The target is the Fe2OG dioxygenase domain of Beijerinckia indica PKHD-type hydroxylase Bind_0236: TIFPPLFNRYDVGMGFGTHVDTAVRRNLDGSLRIRTDVSATLFLAGPEDYDGGELTIEDTYGTHSVRLPAGDLIIYPADSLHFVSPVTRGSRIASFFWIQS

The starting binder is a nanobody: EVQLLESGGGLVQAGDSLRLSCAASGRTDRILTMGWFRQAPGKEREFVAAIFGYNDTTYYADSVKGRFTISRDNAKNTVYLQMNSLKPEDTAIYYCAALVSGGPFNLLGEDAYDYWGQGTQVTVSS

Folding the sequences together gives this model.
Amino acid sequence: TIFPPLFNRYDVGMGFGTHVDTAVRRNLDGSLRIRTDVSATLFLAGPEDYDGGELTIEDTYGTHSVRLPAGDLIIYPADSLHFVSPVTRGSRIASFFWIQS
Amino acid sequence: EVQLLESGGGLVQAGDSLRLSCAASGRTDRILTMGWFRQAPGKEREFVAAIFGYNDTTYYADSVKGRFTISRDNAKNTVYLQMNSLKPEDTAIYYCAALVSGGPFNLLGEDAYDYWGQGTQVTVSS
Repeated sequence: TIFPPLFNRYDVGMGFGTHVDTAVRRNLDGSLRIRTDVSATLFLAGPEDYDGGELTIEDTYGTHSVRLPAGDLIIYPADSLHFVSPVTRGSRIASFFWIQS
Repeated sequence: EVQLLESGGGLVQAGDSLRLSCAASGRTDRILTMGWFRQAPGKEREFVAAIFGYNDTTYYADSVKGRFTISRDNAKNTVYLQMNSLKPEDTAIYYCAALVSGGPFNLLGEDAYDYWGQGTQVTVSS
């Protein structure tokens, strides 16, 4: 089961502070509840379109910072600490969603 | 709780340099970003500079680029603003601010910052 995708655009100065994703999510009207086992980010802007804006994921084996090509998807455990560093140039556009496994 | 204490303000002449300090105390382990804003008489408070704590990436308002430098001393939870080539238009109360929120943010906007210092006056005479 996939929670309906959300979209964001980060302009210069914008980012997302360190967090883990919520363990259970509901849509706005409450008709769907889903356990968030896996977090997903689909990159919609290419790495040439912006600077900064790196998705950084921390796990027991280290830290992974990524700015993948447009159309690429990364998945990671929803309980992983992660953040998006502030954009320094251009705009970061991505879709993010959650998967119950 | 986070408490912020600015210091280093004063009266200087155009062309001079001045270094502001902002010491953070309390629950500083959650600070993601520290920044400086300023407010001139009769104007809205405006962004000056910020430093992102994870990787020390810095951000500057266009009006201060090349003249001001923000830096951080992680051991002391202190952020500095080195202000060179000061101009009369730099006259303002300078505020230190800290962002601790784990959600989305825009570090250029004052609304993103959770804690504020009392401000320190910088006056640049011609």

The site spans the target's strand and loop residues from Arg9 to His19 and Phe83 to Thr88, plus Thr56. Numbering is sequential along each chain, not by an antibody scheme. Replacements are made in the best binder so far, called the template. All structures and outcomes are computed, and none is confirmed by experiment.

## Trial 1

Binder Leu32 grazes target Gly17 and Thr18, while binder Tyr54 rests on target Thr56 and Phe83. Would L32R/Y54F bind better or worse than the template?

Result: Neither; predicted binding is about the same. Phe54 keeps both contacts and adds target Thr63, suggesting the hydroxyl is dispensable. The template stays.

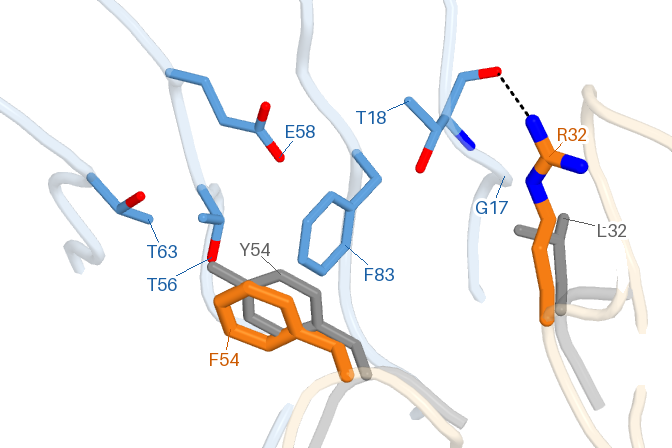
L32R/Y54F near target Gly17, Thr18, Thr56 and Phe83, with old side chains gray, new ones orange and target residues blue. These views use one predicted model apiece and draw its polar contacts as dashes; the text follows the consensus of the predictions, so the two can differ.

## Trial 2

In CDR3, Phe105 covers target Gly15, Phe16, Gly17 and Pro86, and Leu108 meets target Val12 and Gly13. Does F105Q/L108Y weaken the interaction?

Result: Yes, it is predicted to weaken. The variant cannot be placed reliably, so lost aromatic packing at 105 is only a possible cause.

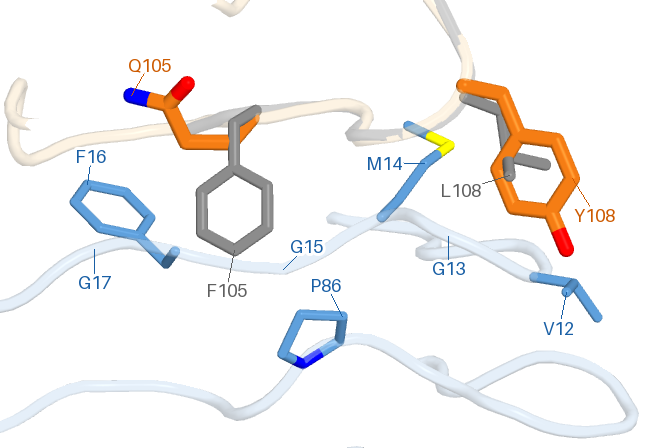
F105Q/L108Y beside target Val12 through Gly17 and Pro86.

## Trial 3

Binder Gly103 forms a backbone hydrogen bond with target Gly17, and binder Tyr54 contacts target Thr56 and Phe83. Is Y54N/G103F worse at binding?

Result: Yes, worse in the prediction, with an uncertain binding geometry. A ring at 103 may obstruct the close backbone approach that glycine allows.

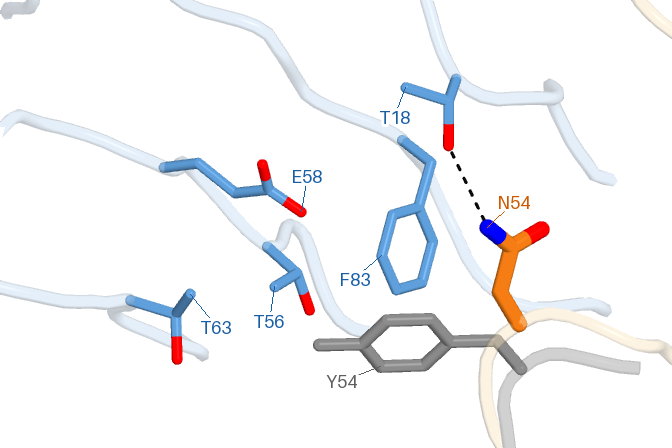
Y54N near target Thr56, Thr63 and Phe83.

## Trial 4

Binder Gly103 and Phe105 pair with the backbone of target Gly17 and Gly15, respectively. Would G103Y/F105V bind better or worse?

Result: Far worse, as modelled, and no dependable arrangement emerges. Added bulk at 103, a missing ring at 105, or both could be responsible.

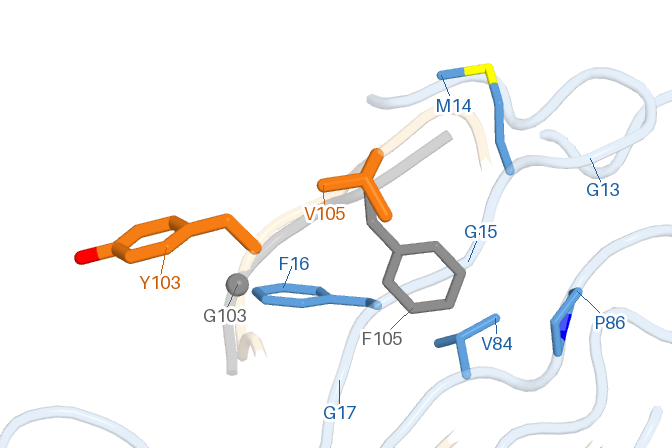
G103Y/F105V near target Gly15, Phe16, Gly17 and Pro86.

## Trial 5

Next to Gly103 and its bond to target Gly17, binder Pro104 leans on target Phe16. Does G103M/P104Y weaken the interaction?

Result: Yes, weaker binding is expected. The placement is unclear, but losing Gly103 is a recurring suspect, so tyrosine at 104 cannot be judged separately.

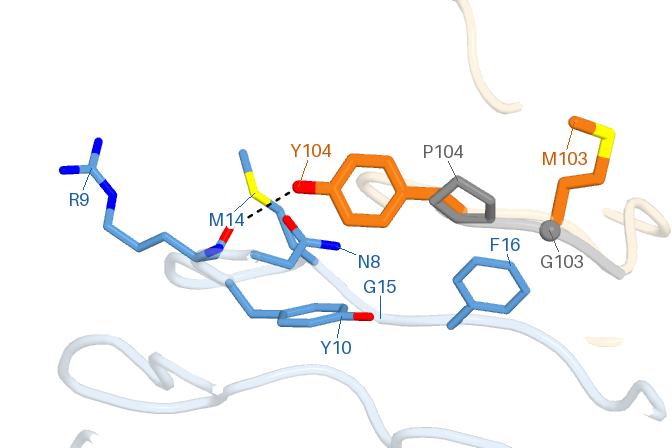
G103M/P104Y near target Tyr10, Met14 and Phe16.

## Trial 6

Asn55 in CDR2 has no lasting target contact, whereas binder Gly103 bonds to target Gly17. Is N55P/G103L worse at binding?

Result: Yes, far worse by prediction, with no trustworthy structure. Leucine may crowd the backbone pairing, though proline could also distort CDR2.

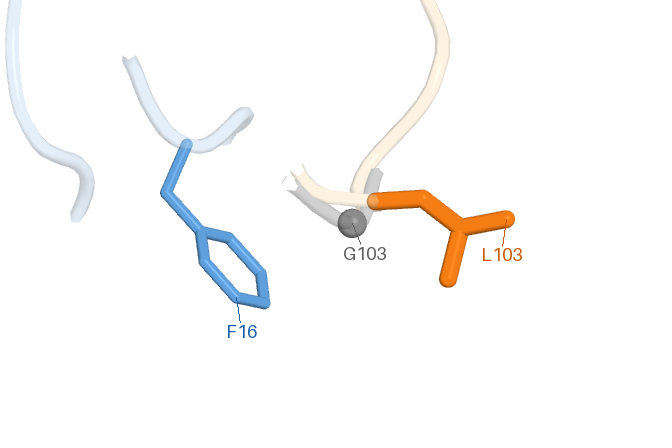
G103L beside target Phe16.

## Trial 7

Binder Pro104 touches target Phe16. Binder Leu107 sits against target Gly13 and Pro86, bonding to the Gly13 backbone. Would P104N/L107T bind better or worse?

Result: Worse, the prediction says. The geometry is unresolved, but polar side chains plausibly suit these nonpolar contacts poorly. The starting binder remains the template.

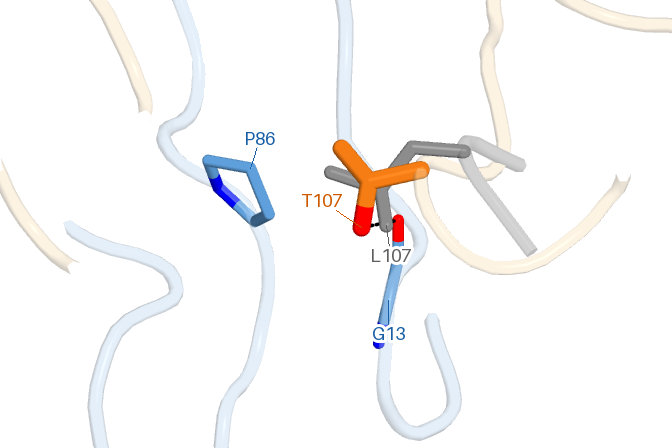
L107T beside target Gly13 and Pro86.

## Trial 8

Binder Gly102 skims target Gly17 and Thr18, and binder Pro104 contacts only target Phe16. Does G102D/P104F weaken the interaction?

Result: No, the modelled interaction tightens, and both replacements enter the template. Phe104 reaches target Tyr10 and Met14 as well as Phe16, while Asp102 lightly touches target Phe16 through His19. Broader hydrophobic packing is a likely reason, though neither change is tested alone.

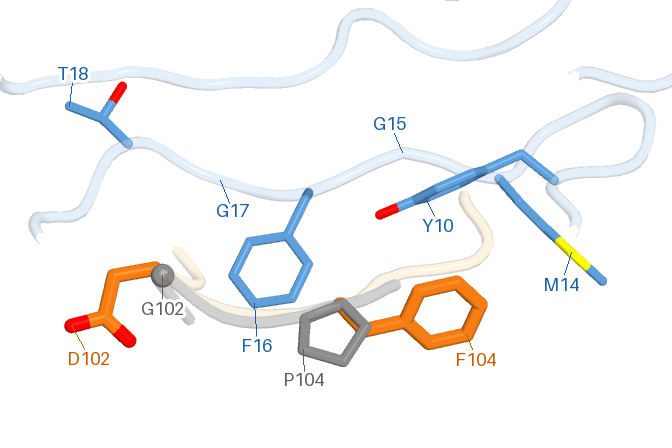
G102D/P104F near target Tyr10, Met14, Phe16 and Thr18.

## Trial 9

Binder Phe52 lies on target Phe83, Ser85 and Pro86, and binder Phe105 on target Gly15 through Gly17 and Pro86. Is F52Y/F105Y worse at binding?

Result: No, it is predicted to be better, and both tyrosines are kept. Tyr52 retains target Ser85 and Pro86; Tyr105 retains target Gly15 and Phe16, including the backbone bond. These narrower contacts do not explain the gain.

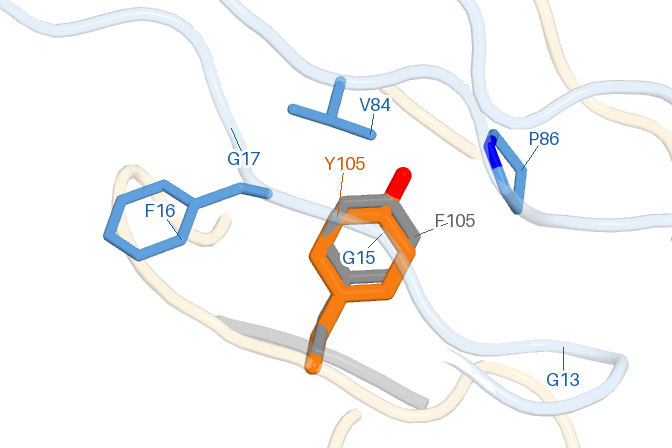
F105Y near target Gly15, Phe16 and Pro86.

## Trial 10

Leu32 in CDR1 brushes target Gly17, and binder Asp114 has no persistent target contact. Would L32I/D114N bind better or worse?

Result: Better, as computed, so both join the template. Ile32 still only brushes target Gly17 and Asn114 makes no stable contact, leaving the improvement unexplained.

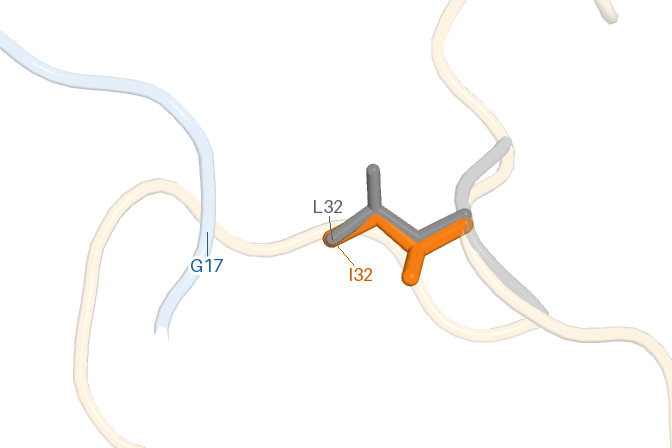
L32I beside target Gly17.

## Trial 11

Binder Ser101 lightly touches target Gly17 and Thr18, while binder Leu108 nestles against target Val12 and Gly13. Does S101D/L108V weaken the interaction?

Result: Yes, predicted binding weakens. Val108 loses target Val12 and only grazes Gly13, and Asp101 loses target Thr18, although binder Tyr105 gains target Pro86. Valine may be too short, but the new charge could also contribute.

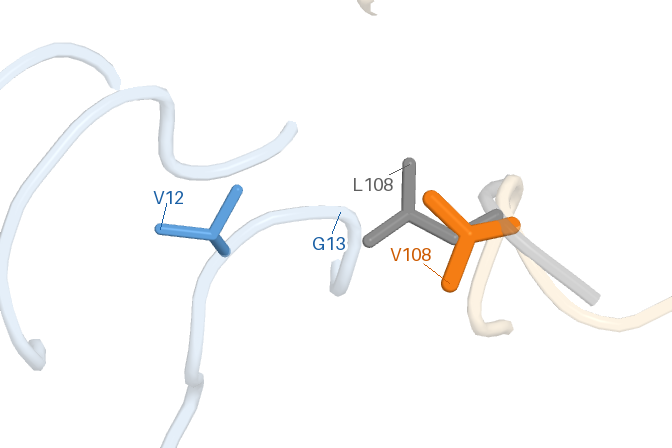
L108V beside target Val12 and Gly13.

## Trial 12

Binder Ile32 just reaches target Gly17, and binder Tyr105 covers target Gly15 and Phe16. Is I32V/Y105Q worse at binding?

Result: Yes, the prediction is far worse. Gln105 keeps the backbone bond to target Gly15 but loses Phe16, and Val32 loses its faint contact. Backbone pairing at 105 appears insufficient without the ring.

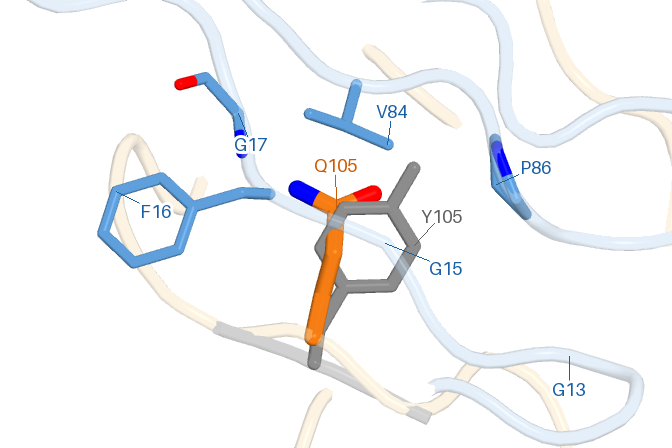
Y105Q near target Gly15, Phe16 and Pro86.

## Trial 13

Binder Tyr54 now contacts only target Phe83, and binder Phe104 rests on target Tyr10 and Phe16. Would Y54D/F104L bind better or worse?

Result: Neither; expected binding is similar, and the template stays. Asp54 loses contact, Leu104 spans target Tyr10, Met14 and Phe16, and binder Tyr59 gains a hydrogen bond to the target Val87 backbone. Position 104 apparently need not be aromatic.

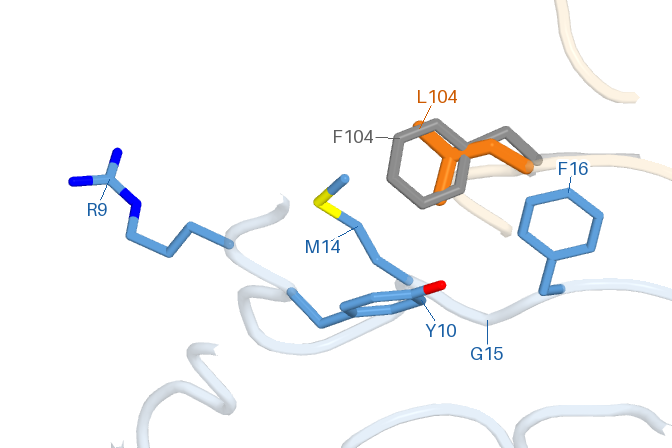
F104L near target Tyr10, Met14 and Phe16.

## Trial 14

Binder Ile32 grazes target Gly17, and binder Asp102 skirts target Phe16 through His19. Does I32H/D102N weaken the interaction?

Result: No, the modelled interaction is essentially unaffected, and neither change is kept. Both light contacts persist, while binder Tyr59 bonds to target Val87 and binder Leu108 loses target Val12. The charge at 102 seems unnecessary.

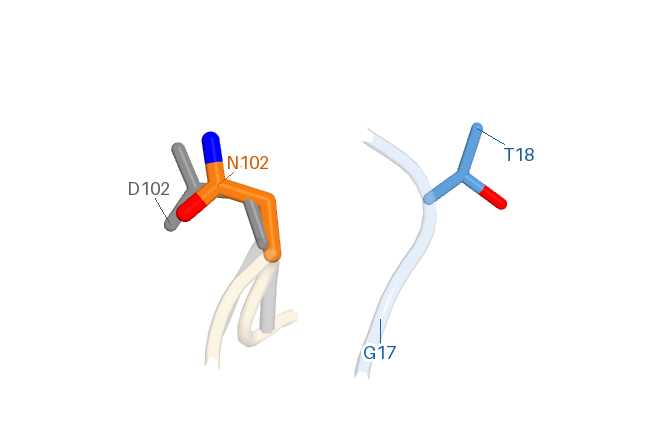
D102N beside target Gly17 and Thr18.

## Trial 15

Binder Tyr54 meets target Phe83, and binder Phe104 meets target Tyr10 and Phe16. Is Y54L/F104W worse at binding?

Result: No, they are predicted to be comparable, so the template stands. Leu54 holds target Phe83, Trp104 adds target Met14, and binder Tyr59 again bonds to target Val87. This patch seems to accept hydrophobic groups of varied size.

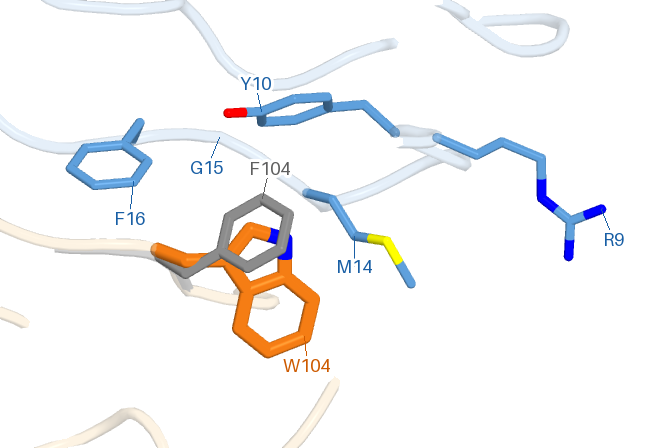
F104W near target Tyr10, Met14 and Phe16.

## Trial 16

Binder Tyr52 lies against target Ser85 and Pro86, and binder Ser101 skims target Gly17 and Thr18. Would Y52N/S101Q bind better or worse?

Result: Worse, by computation. Asn52 loses target Ser85, while Gln101 keeps serine's light contacts. Binder Thr57 gains target Thr88 and binder Tyr59 gains target Gly13 and the Val87 bond, but these may not offset the missing ring.

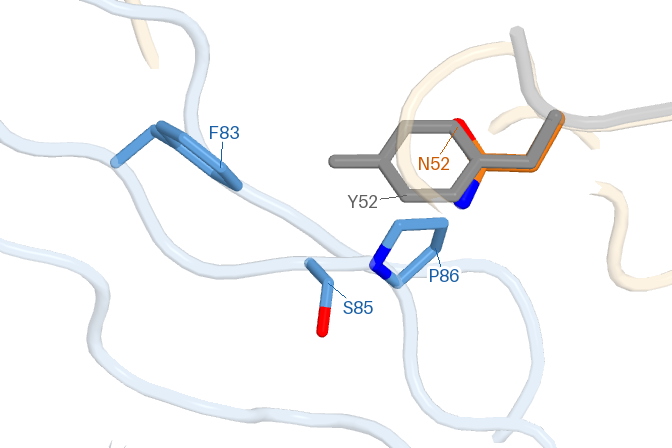
Y52N near target Phe83, Ser85 and Pro86.

## Trial 17

Binder Tyr54 touches target Phe83, and binder Gly103 pairs with the target Gly17 backbone. Does Y54F/G103P weaken the interaction?

Result: Yes, the predicted weakening is large. Phe54 keeps its contact, but Pro103 loses the hydrogen bond, which shifts to binder Asp102. Proline lacks an amide hydrogen and restricts the backbone, making it the likelier cause, especially as Y54F appeared tolerated in trial 1.

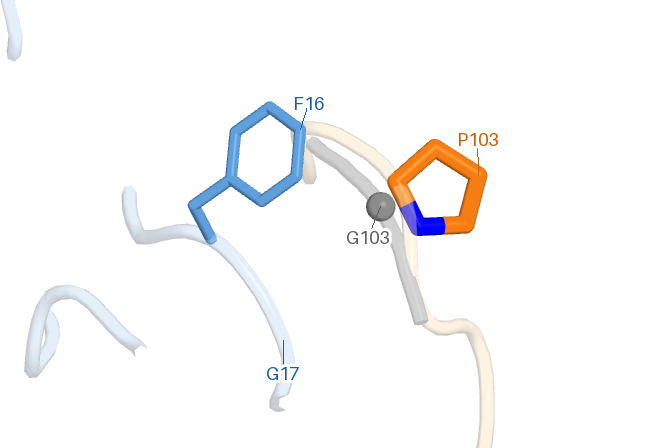
G103P beside target Phe16 and Gly17.

## What the predictions favor

The best design, from trial 10, carries L32I/F52Y/G102D/P104F/F105Y/D114N: EVQLLESGGGLVQAGDSLRLSCAASGRTDRIITMGWFRQAPGKEREFVAAIYGYNDTTYYADSVKGRFTISRDNAKNTVYLQMNSLKPEDTAIYYCAALVSDGFYNLLGEDAYNYWGQGTQVTVSS

It is predicted to bind far better than the starting nanobody, with moderate confidence in the modelled interface.

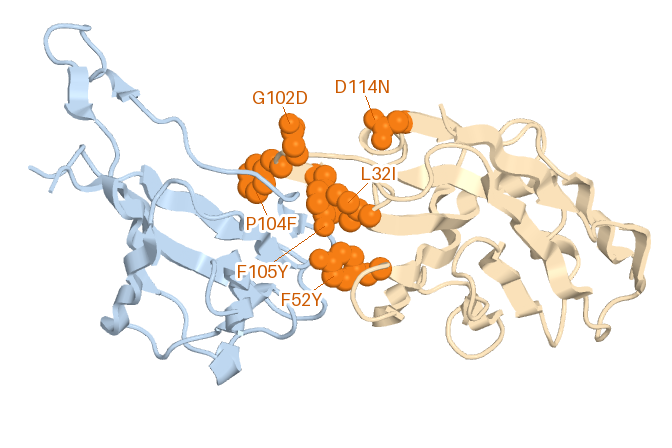
The final complex, with the target pale blue, the binder pale orange and changed side chains as orange spheres.

The predictions favor a CDR3 whose residues 103, 105 and 107 pair with the backbone of target Gly17, Gly15 and Gly13. They favor glycine at binder 103, a sizeable hydrophobic residue at 104 against target Tyr10 and Phe16, and an aromatic ring at 105. Leucines at binder 107 and 108 cover target Gly13, Pro86 and Val12. In CDR2, an aromatic residue at 52 and the unvaried Tyr59 hold the region around target Pro86, while binder positions 32, 54 and 102 look more permissive.

The changes to avoid are any replacement of Gly103, loss of the rings at 52 and 105, and shorter side chains at 107 or 108. Every trial paired two replacements, so these single-position preferences remain inferences.